# Mutational analysis of a minibinder against a Dactylosporangium fulvum cupin domain-containing protein

Target sequence: MQGVRRVVTGVNEAGASIVVEDGIPPNVVAPGGGTGYAWTDVWITDSVSSPAEGGDHAPNSMSLEPPRGGITWKVIVLPPESALKDMDWPAFQAEMRERAPLMSGTGQHDRNRPGFHRTDTIDFVVIVSGELVLELEDGEVRVGPGDCVVQRGTWHAWHNRGSVPCVMSAVLLSTPE

Starting minibinder: DRRDRDRRDRDRDRERRRGRNGVYSFQGLIIQAFALIGQLENNPDLSDEEREEVEEEVDELFDFMEEIVQEAQ

All structures and binding outcomes described here are computational predictions, not experimental measurements.

## Binder helices 2 and 3 around target Trp89 and Met96

Trial 1 applies Ile31→Leu + Ile37→Glu + Phe62→Leu to the starting binder: a probable improvement in predicted binding. Leu31 keeps target Trp39 but loses Leu64 and His109, while Glu37 adds target Met96 to Arg97 and Ala100. Leu62 retains target Trp89 and Met96 and gives up Gln93 and Arg97. No single mutation can be credited. All three are carried forward into the reference, the best design so far.

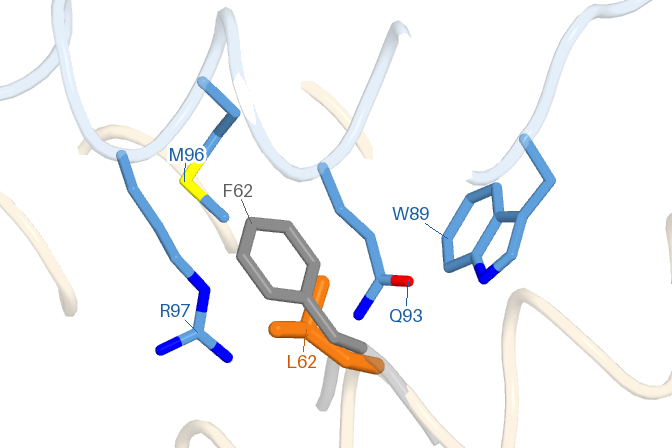
Phe62→Leu, with the old side chain gray, the new one orange and target Trp89, Gln93, Met96 and Arg97 blue. The close-ups each come from a single predicted structure, whose polar contacts are dashed; the discussion ignores those that don't recur across predictions.

In trial 2, Ala72→Met is predicted to bind about as well as the reference. Both side chains rest against target Leu84 from the end of helix 3, so the longer methionine finds no new partner. Ala72 stays.

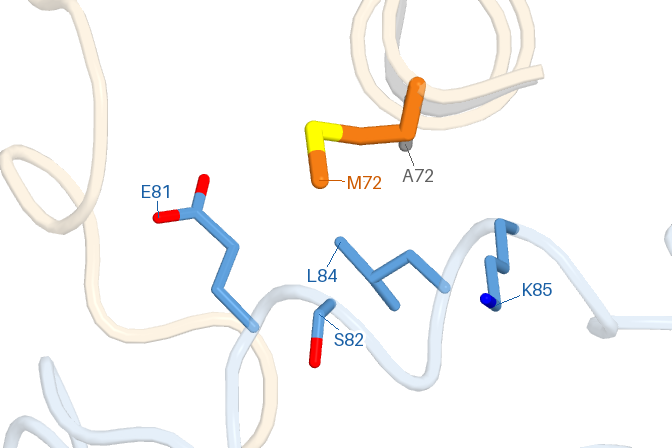
Ala72→Met near target Glu81, Leu84 and Lys85.

Trial 3 places Glu66→Ser in the binder: likely on par with the reference in predicted affinity. Serine preserves the contact with target Trp89. Elsewhere, the salt bridge from binder Glu57 to target Arg111 disappears at no evident cost. The mutation is not kept.

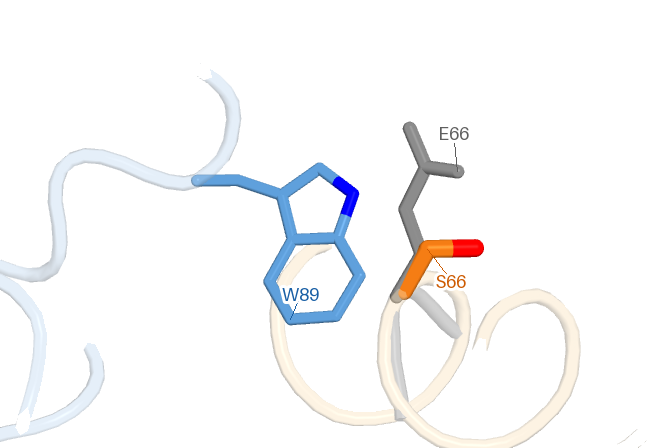
Glu66→Ser beside target Trp89.

In trial 4, Phe34→Leu + Asn42→Phe + Glu57→Thr seems to hurt predicted binding. Leu34 keeps target Met96, Ala100 and Met103 but loses Pro31, Phe92 and Arg99. Phe42 trades a hydrogen bond to the target Pro101 backbone for contacts from Pro101 to Ser104, and Thr57 cannot form the salt bridge to target Arg111. Poorer filling of the largely nonpolar pocket around binder position 34 is a plausible cause, though it is not isolated. The reference stands.

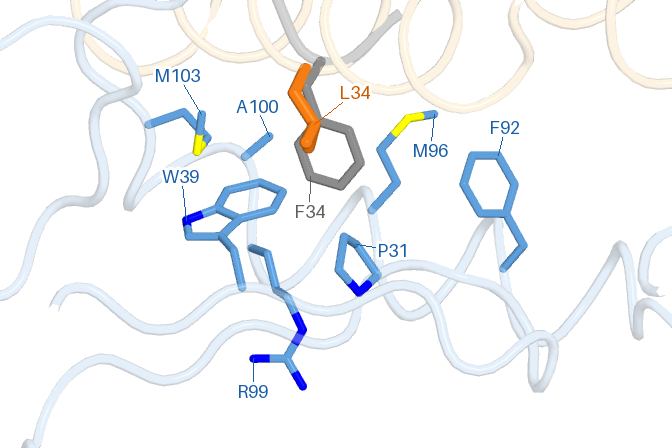
Phe34→Leu among target Pro31, Phe92, Met96, Arg99, Ala100 and Met103.

With Asn42→Glu + Glu57→Gln + Leu62→Asp in trial 5, the target is predicted to be engaged far worse than by the reference. Glu42 loses the hydrogen bond to target Pro101. Gln57 loses the salt bridge to target Arg111, although binder Glu56 forms one instead. Asp62 hydrogen-bonds to target Trp89 and Gln93 but leaves Met96. Stripping water from a carboxylate beside nonpolar residues may cost more than those bonds return. The set is discarded.

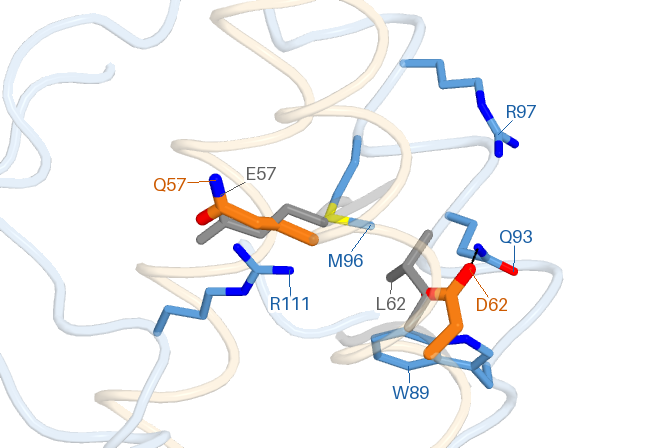
Leu62→Asp + Glu57→Gln with target Trp89, Gln93, Met96 and Arg111.

Trial 6 tests Glu66→Arg: a probable wash in modelled binding. Arginine lies against target Trp89, as glutamate does. Together with the serine result, this suggests that charge matters little at this position. Glu66 remains.

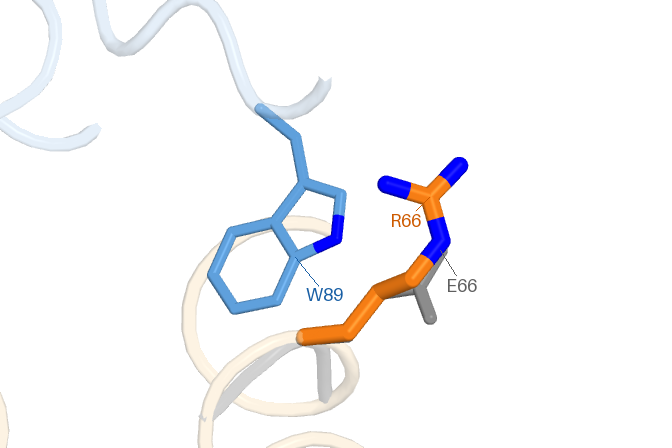
Glu66→Arg beside target Trp89.

Versus the reference, Phe26→Leu + Glu37→Asp + Ile68→Val in trial 7 is predicted to bind worse. Leu26 keeps target Leu84 but exchanges Met87 for Thr35. Asp37 forms a salt bridge with target Arg97, and binder position 68 only grazes target Leu84 with either side chain. Losing the aromatic ring may outweigh the new charge pair, but the effects cannot be separated. None of the mutations is kept.

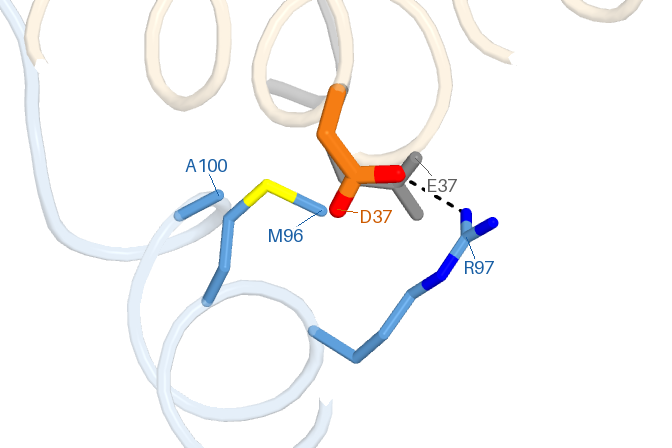
Glu37→Asp near target Met96, Arg97 and Ala100.

## The target strands and the loops around Pro101 and Arg111

Trial 8 puts Gln27→Phe + Glu37→Leu + Asn42→Thr in the binder, with computed binding likely level with the reference. Phe27 sacrifices a hydrogen bond to target Tyr37 while newly reaching Trp39, Ile76 and Trp158. Leu37 loses target Ala100, and Thr42 touches target Pro101 without the former hydrogen bond. Added nonpolar contact may offset the lost polar bonds. The reference is unchanged.

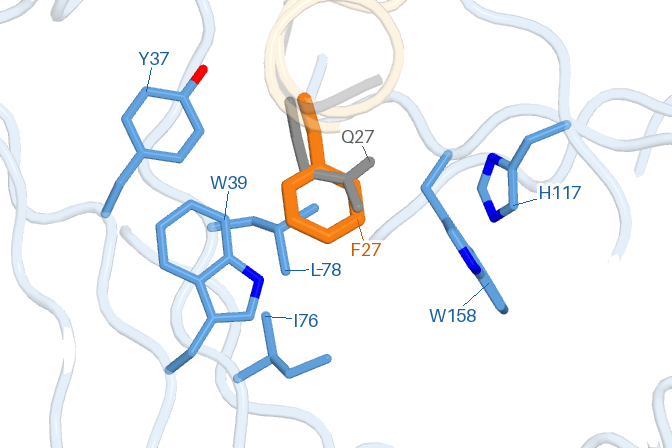
Gln27→Phe among target Tyr37, Trp39, Ile76, Leu78 and Trp158.

In trial 9, Gln32→Tyr + Met65→Leu + Val69→Ile appears to weaken predicted binding. Tyr32 keeps target His109 and reaches Arg111, but loses the hydrogen bond to the Gly115 backbone. Leu65 still meets target Trp89 and Phe92, and Ile69 still meets target Met87 and Trp89. The lost bond is therefore a reasonable suspect, although binder Gln73 also loses its bond to the target Leu84 backbone. The set is dropped.

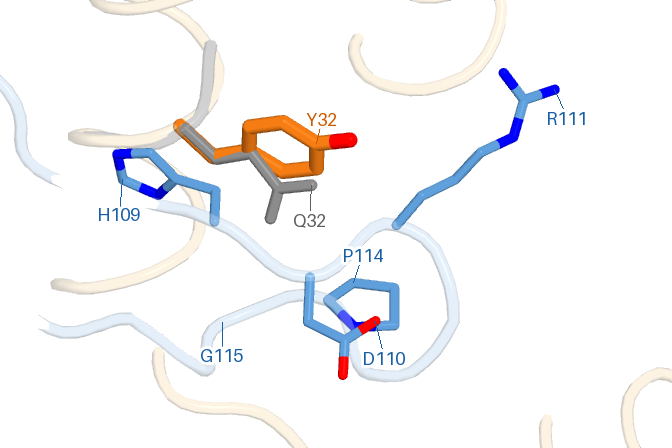
Gln32→Tyr near target His109, Arg111 and Gly115.

With Asn42→Asp in trial 10, the target is expected to be engaged about as well as by the reference. Aspartate loses the backbone hydrogen bond to target Pro101 and only brushes that residue, while binder Leu31 gains target Thr106. The bond thus appears dispensable, making its loss an unlikely explanation for trials 4 and 5. Asn42 stays.

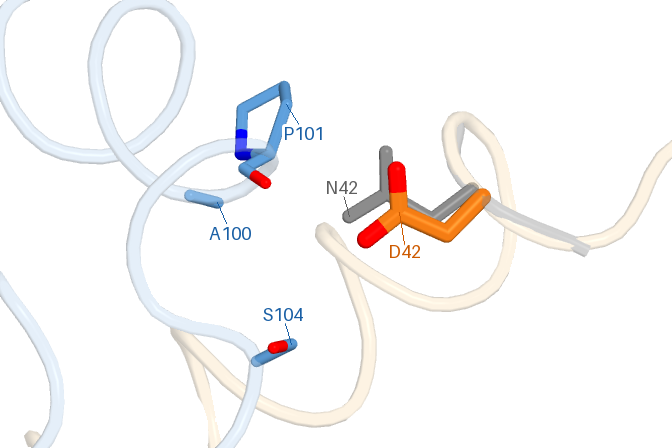
Asn42→Asp near target Ala100, Pro101 and Ser104.

Trial 11 tests Glu60→Asp: probably no change in predicted affinity. The shorter side chain loses the salt bridge to target Arg111 and has no lasting partner on the target. This charge pair seems to contribute little, as is common where water competes for the charges. Glu60 is retained.

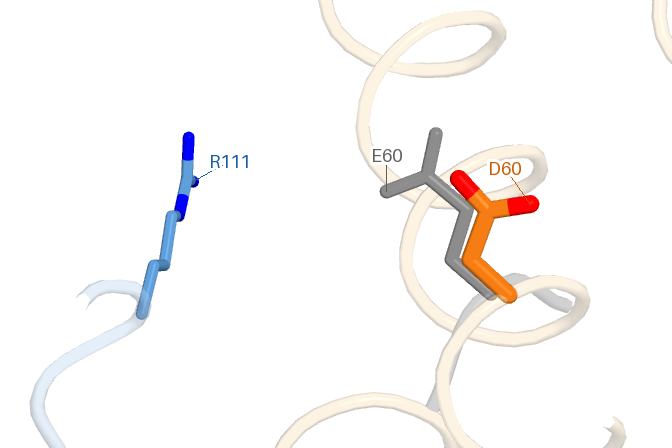
Glu60→Asp beside target Arg111.

Relative to the reference, Ser25→Leu + Ala35→Gln + Gln73→Ile in trial 12 is predicted to bind far worse. Leu25, in the loop before helix 2, gains target Gly115, Phe116 and His159 but loses the hydrogen bond to the Trp158 backbone. Terminal Ile73 loses hydrogen bonds to the backbone of target Leu84, Lys85 and Met87. Gln35 bonds to target Thr106 and the Gly107 backbone, where alanine makes little contact. The polar anchors at binder positions 25 and 73 may be worth more than these gains, though neither is tested alone. The set is rejected.

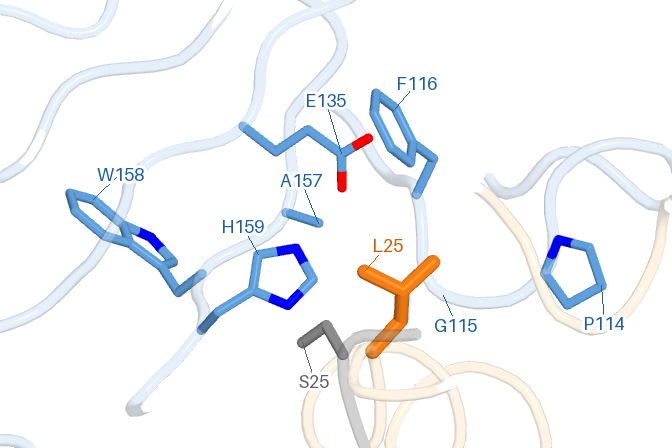
Ser25→Leu among target Gly115, Phe116, Ala157, Trp158 and His159.

Trial 13 introduces Gly38→His: by prediction, likely a better binder than the reference. Glycine in helix 2 scarcely reaches target Ala100 and Pro101. Histidine hydrogen-bonds to the backbone of target Ala100 and Met103 and lies against Met103 and Thr106. It probably fills vacant space while satisfying backbone polar groups, and replacing glycine may also steady the helix. This variant becomes the reference.

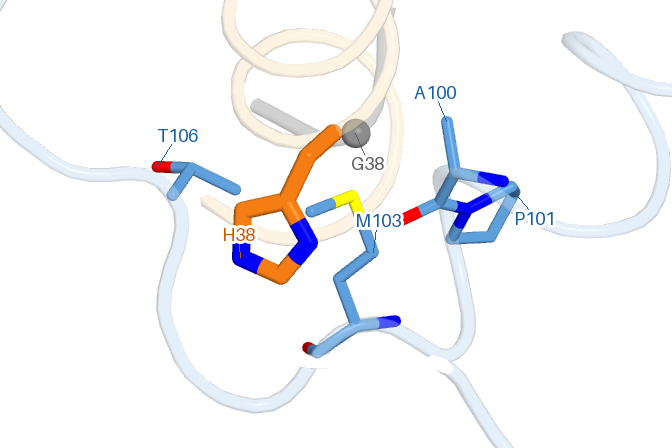
Gly38→His with target Ala100, Pro101, Met103 and Thr106.

## The start of binder helix 2 and its adjoining loop

In trial 14, Val23→Arg + Ile30→Met + Glu37→Leu seems to impair modelled binding. Binder position 23 remains peripheral, Met30 keeps target Tyr37 and Phe92, and Leu37 keeps target Met96, Arg97 and Ala100. These direct contacts do not explain the decline. Nearby, however, binder Gln27 loses its hydrogen bond to target Tyr37 and binder Phe34 loses target Met62 and Phe92, suggesting a disturbed fit. The reference stands.

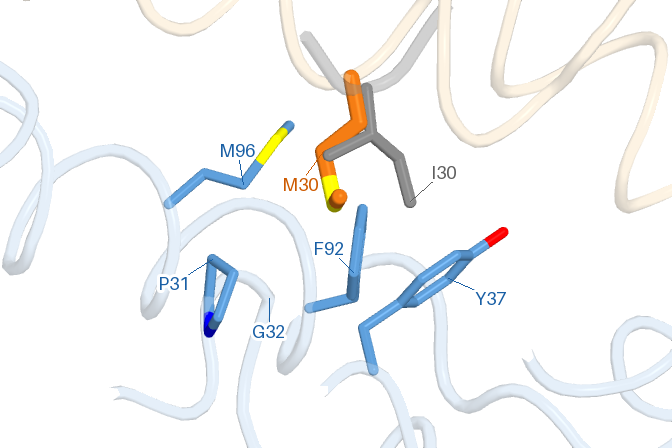
Ile30→Met among target Pro31, Tyr37, Phe92 and Met96.

With Gly28→Ala + Glu57→Leu + Leu62→Tyr in trial 15, predicted engagement of the target is far poorer than with the reference. Ala28 makes closer contact with target Gly115, and binder Gln32 loses its hydrogen bond to that residue. Leu57 still touches target Arg111, while Tyr62 adds target Gln93 to Trp89 and Met96. Crowding by the new methyl group or the bulkier ring is possible, but neither is isolated. None of the mutations is carried forward.

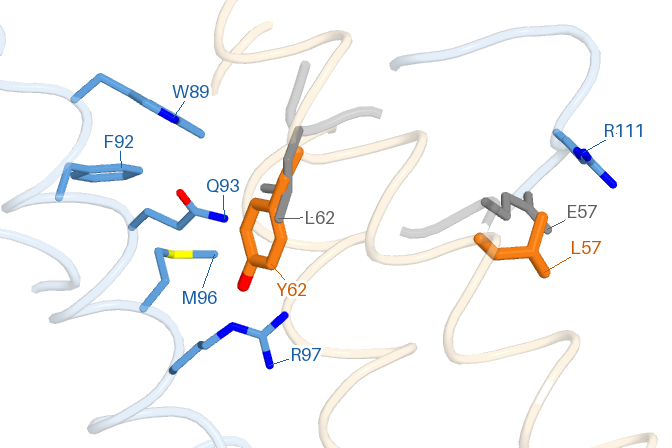
Leu62→Tyr + Glu57→Leu with target Trp89, Gln93, Met96 and Arg111.

Trial 16 tests Val23→Arg alone: a probable wash in predicted binding. This loop position skims target Glu135 and His159 as valine, and His159 and Arg161 as arginine. The bond from binder Gln27 to target Tyr37 again disappears, here without penalty. The decline in trial 14 therefore more likely involves binder Met30 or Leu37, and the neutral result with Leu37 in trial 8 points tentatively to Met30. Val23 stays.

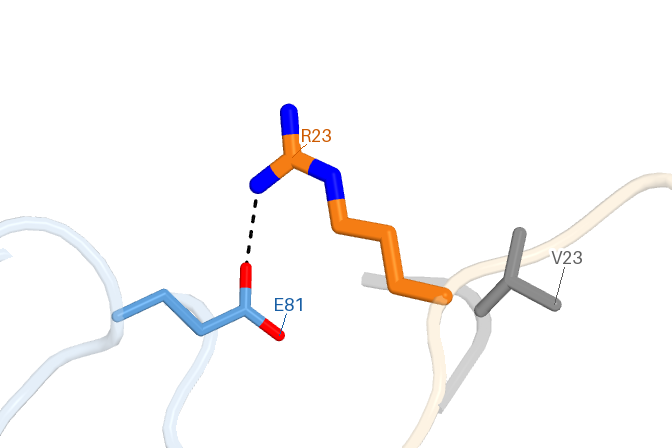
Val23→Arg with target Glu81.

## The interface as a whole

The best design comes from trial 13 and carries Ile31→Leu + Ile37→Glu + Gly38→His + Phe62→Leu. It is predicted to bind better than the starting design, with a confidently modelled interface.

Final sequence: DRRDRDRRDRDRDRERRRGRNGVYSFQGLILQAFALEHQLENNPDLSDEEREEVEEEVDELLDFMEEIVQEAQ

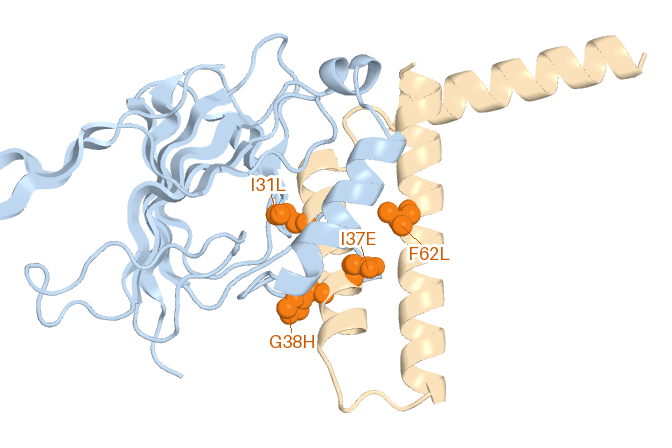
The final complex, with the target pale blue, the binder pale orange and side chains that differ from the start as orange spheres.

The predictions favor a nonpolar core built from binder helices 2 and 3. On helix 2, Phe26, Ile30, Leu31 and Phe34 cover a surface that includes target Tyr37, Trp39, Leu84, Phe92 and Met96. On helix 3, Leu62, Met65 and Val69 surround target Trp89. Around this core, the models favor polar residues that bond to the target backbone. Binder His38 has the clearest support, while the case for Ser25, Gln32 and Gln73 rests on combined mutations. Binder positions 23, 42, 60, 66 and 72 tolerate the single mutations tested, without predicted gain.

On the evidence of combined mutations, the predictions disfavor shrinking binder Phe26 or Phe34, enlarging Gly28, placing methionine at position 30, and placing aspartate or tyrosine at position 62. Every set that replaces binder Glu57 also fares worse, although its salt bridge appears dispensable. Overall, the predictions favor filling vacant space beside the target backbone while preserving the core and the polar anchors at binder positions 25, 32 and 73.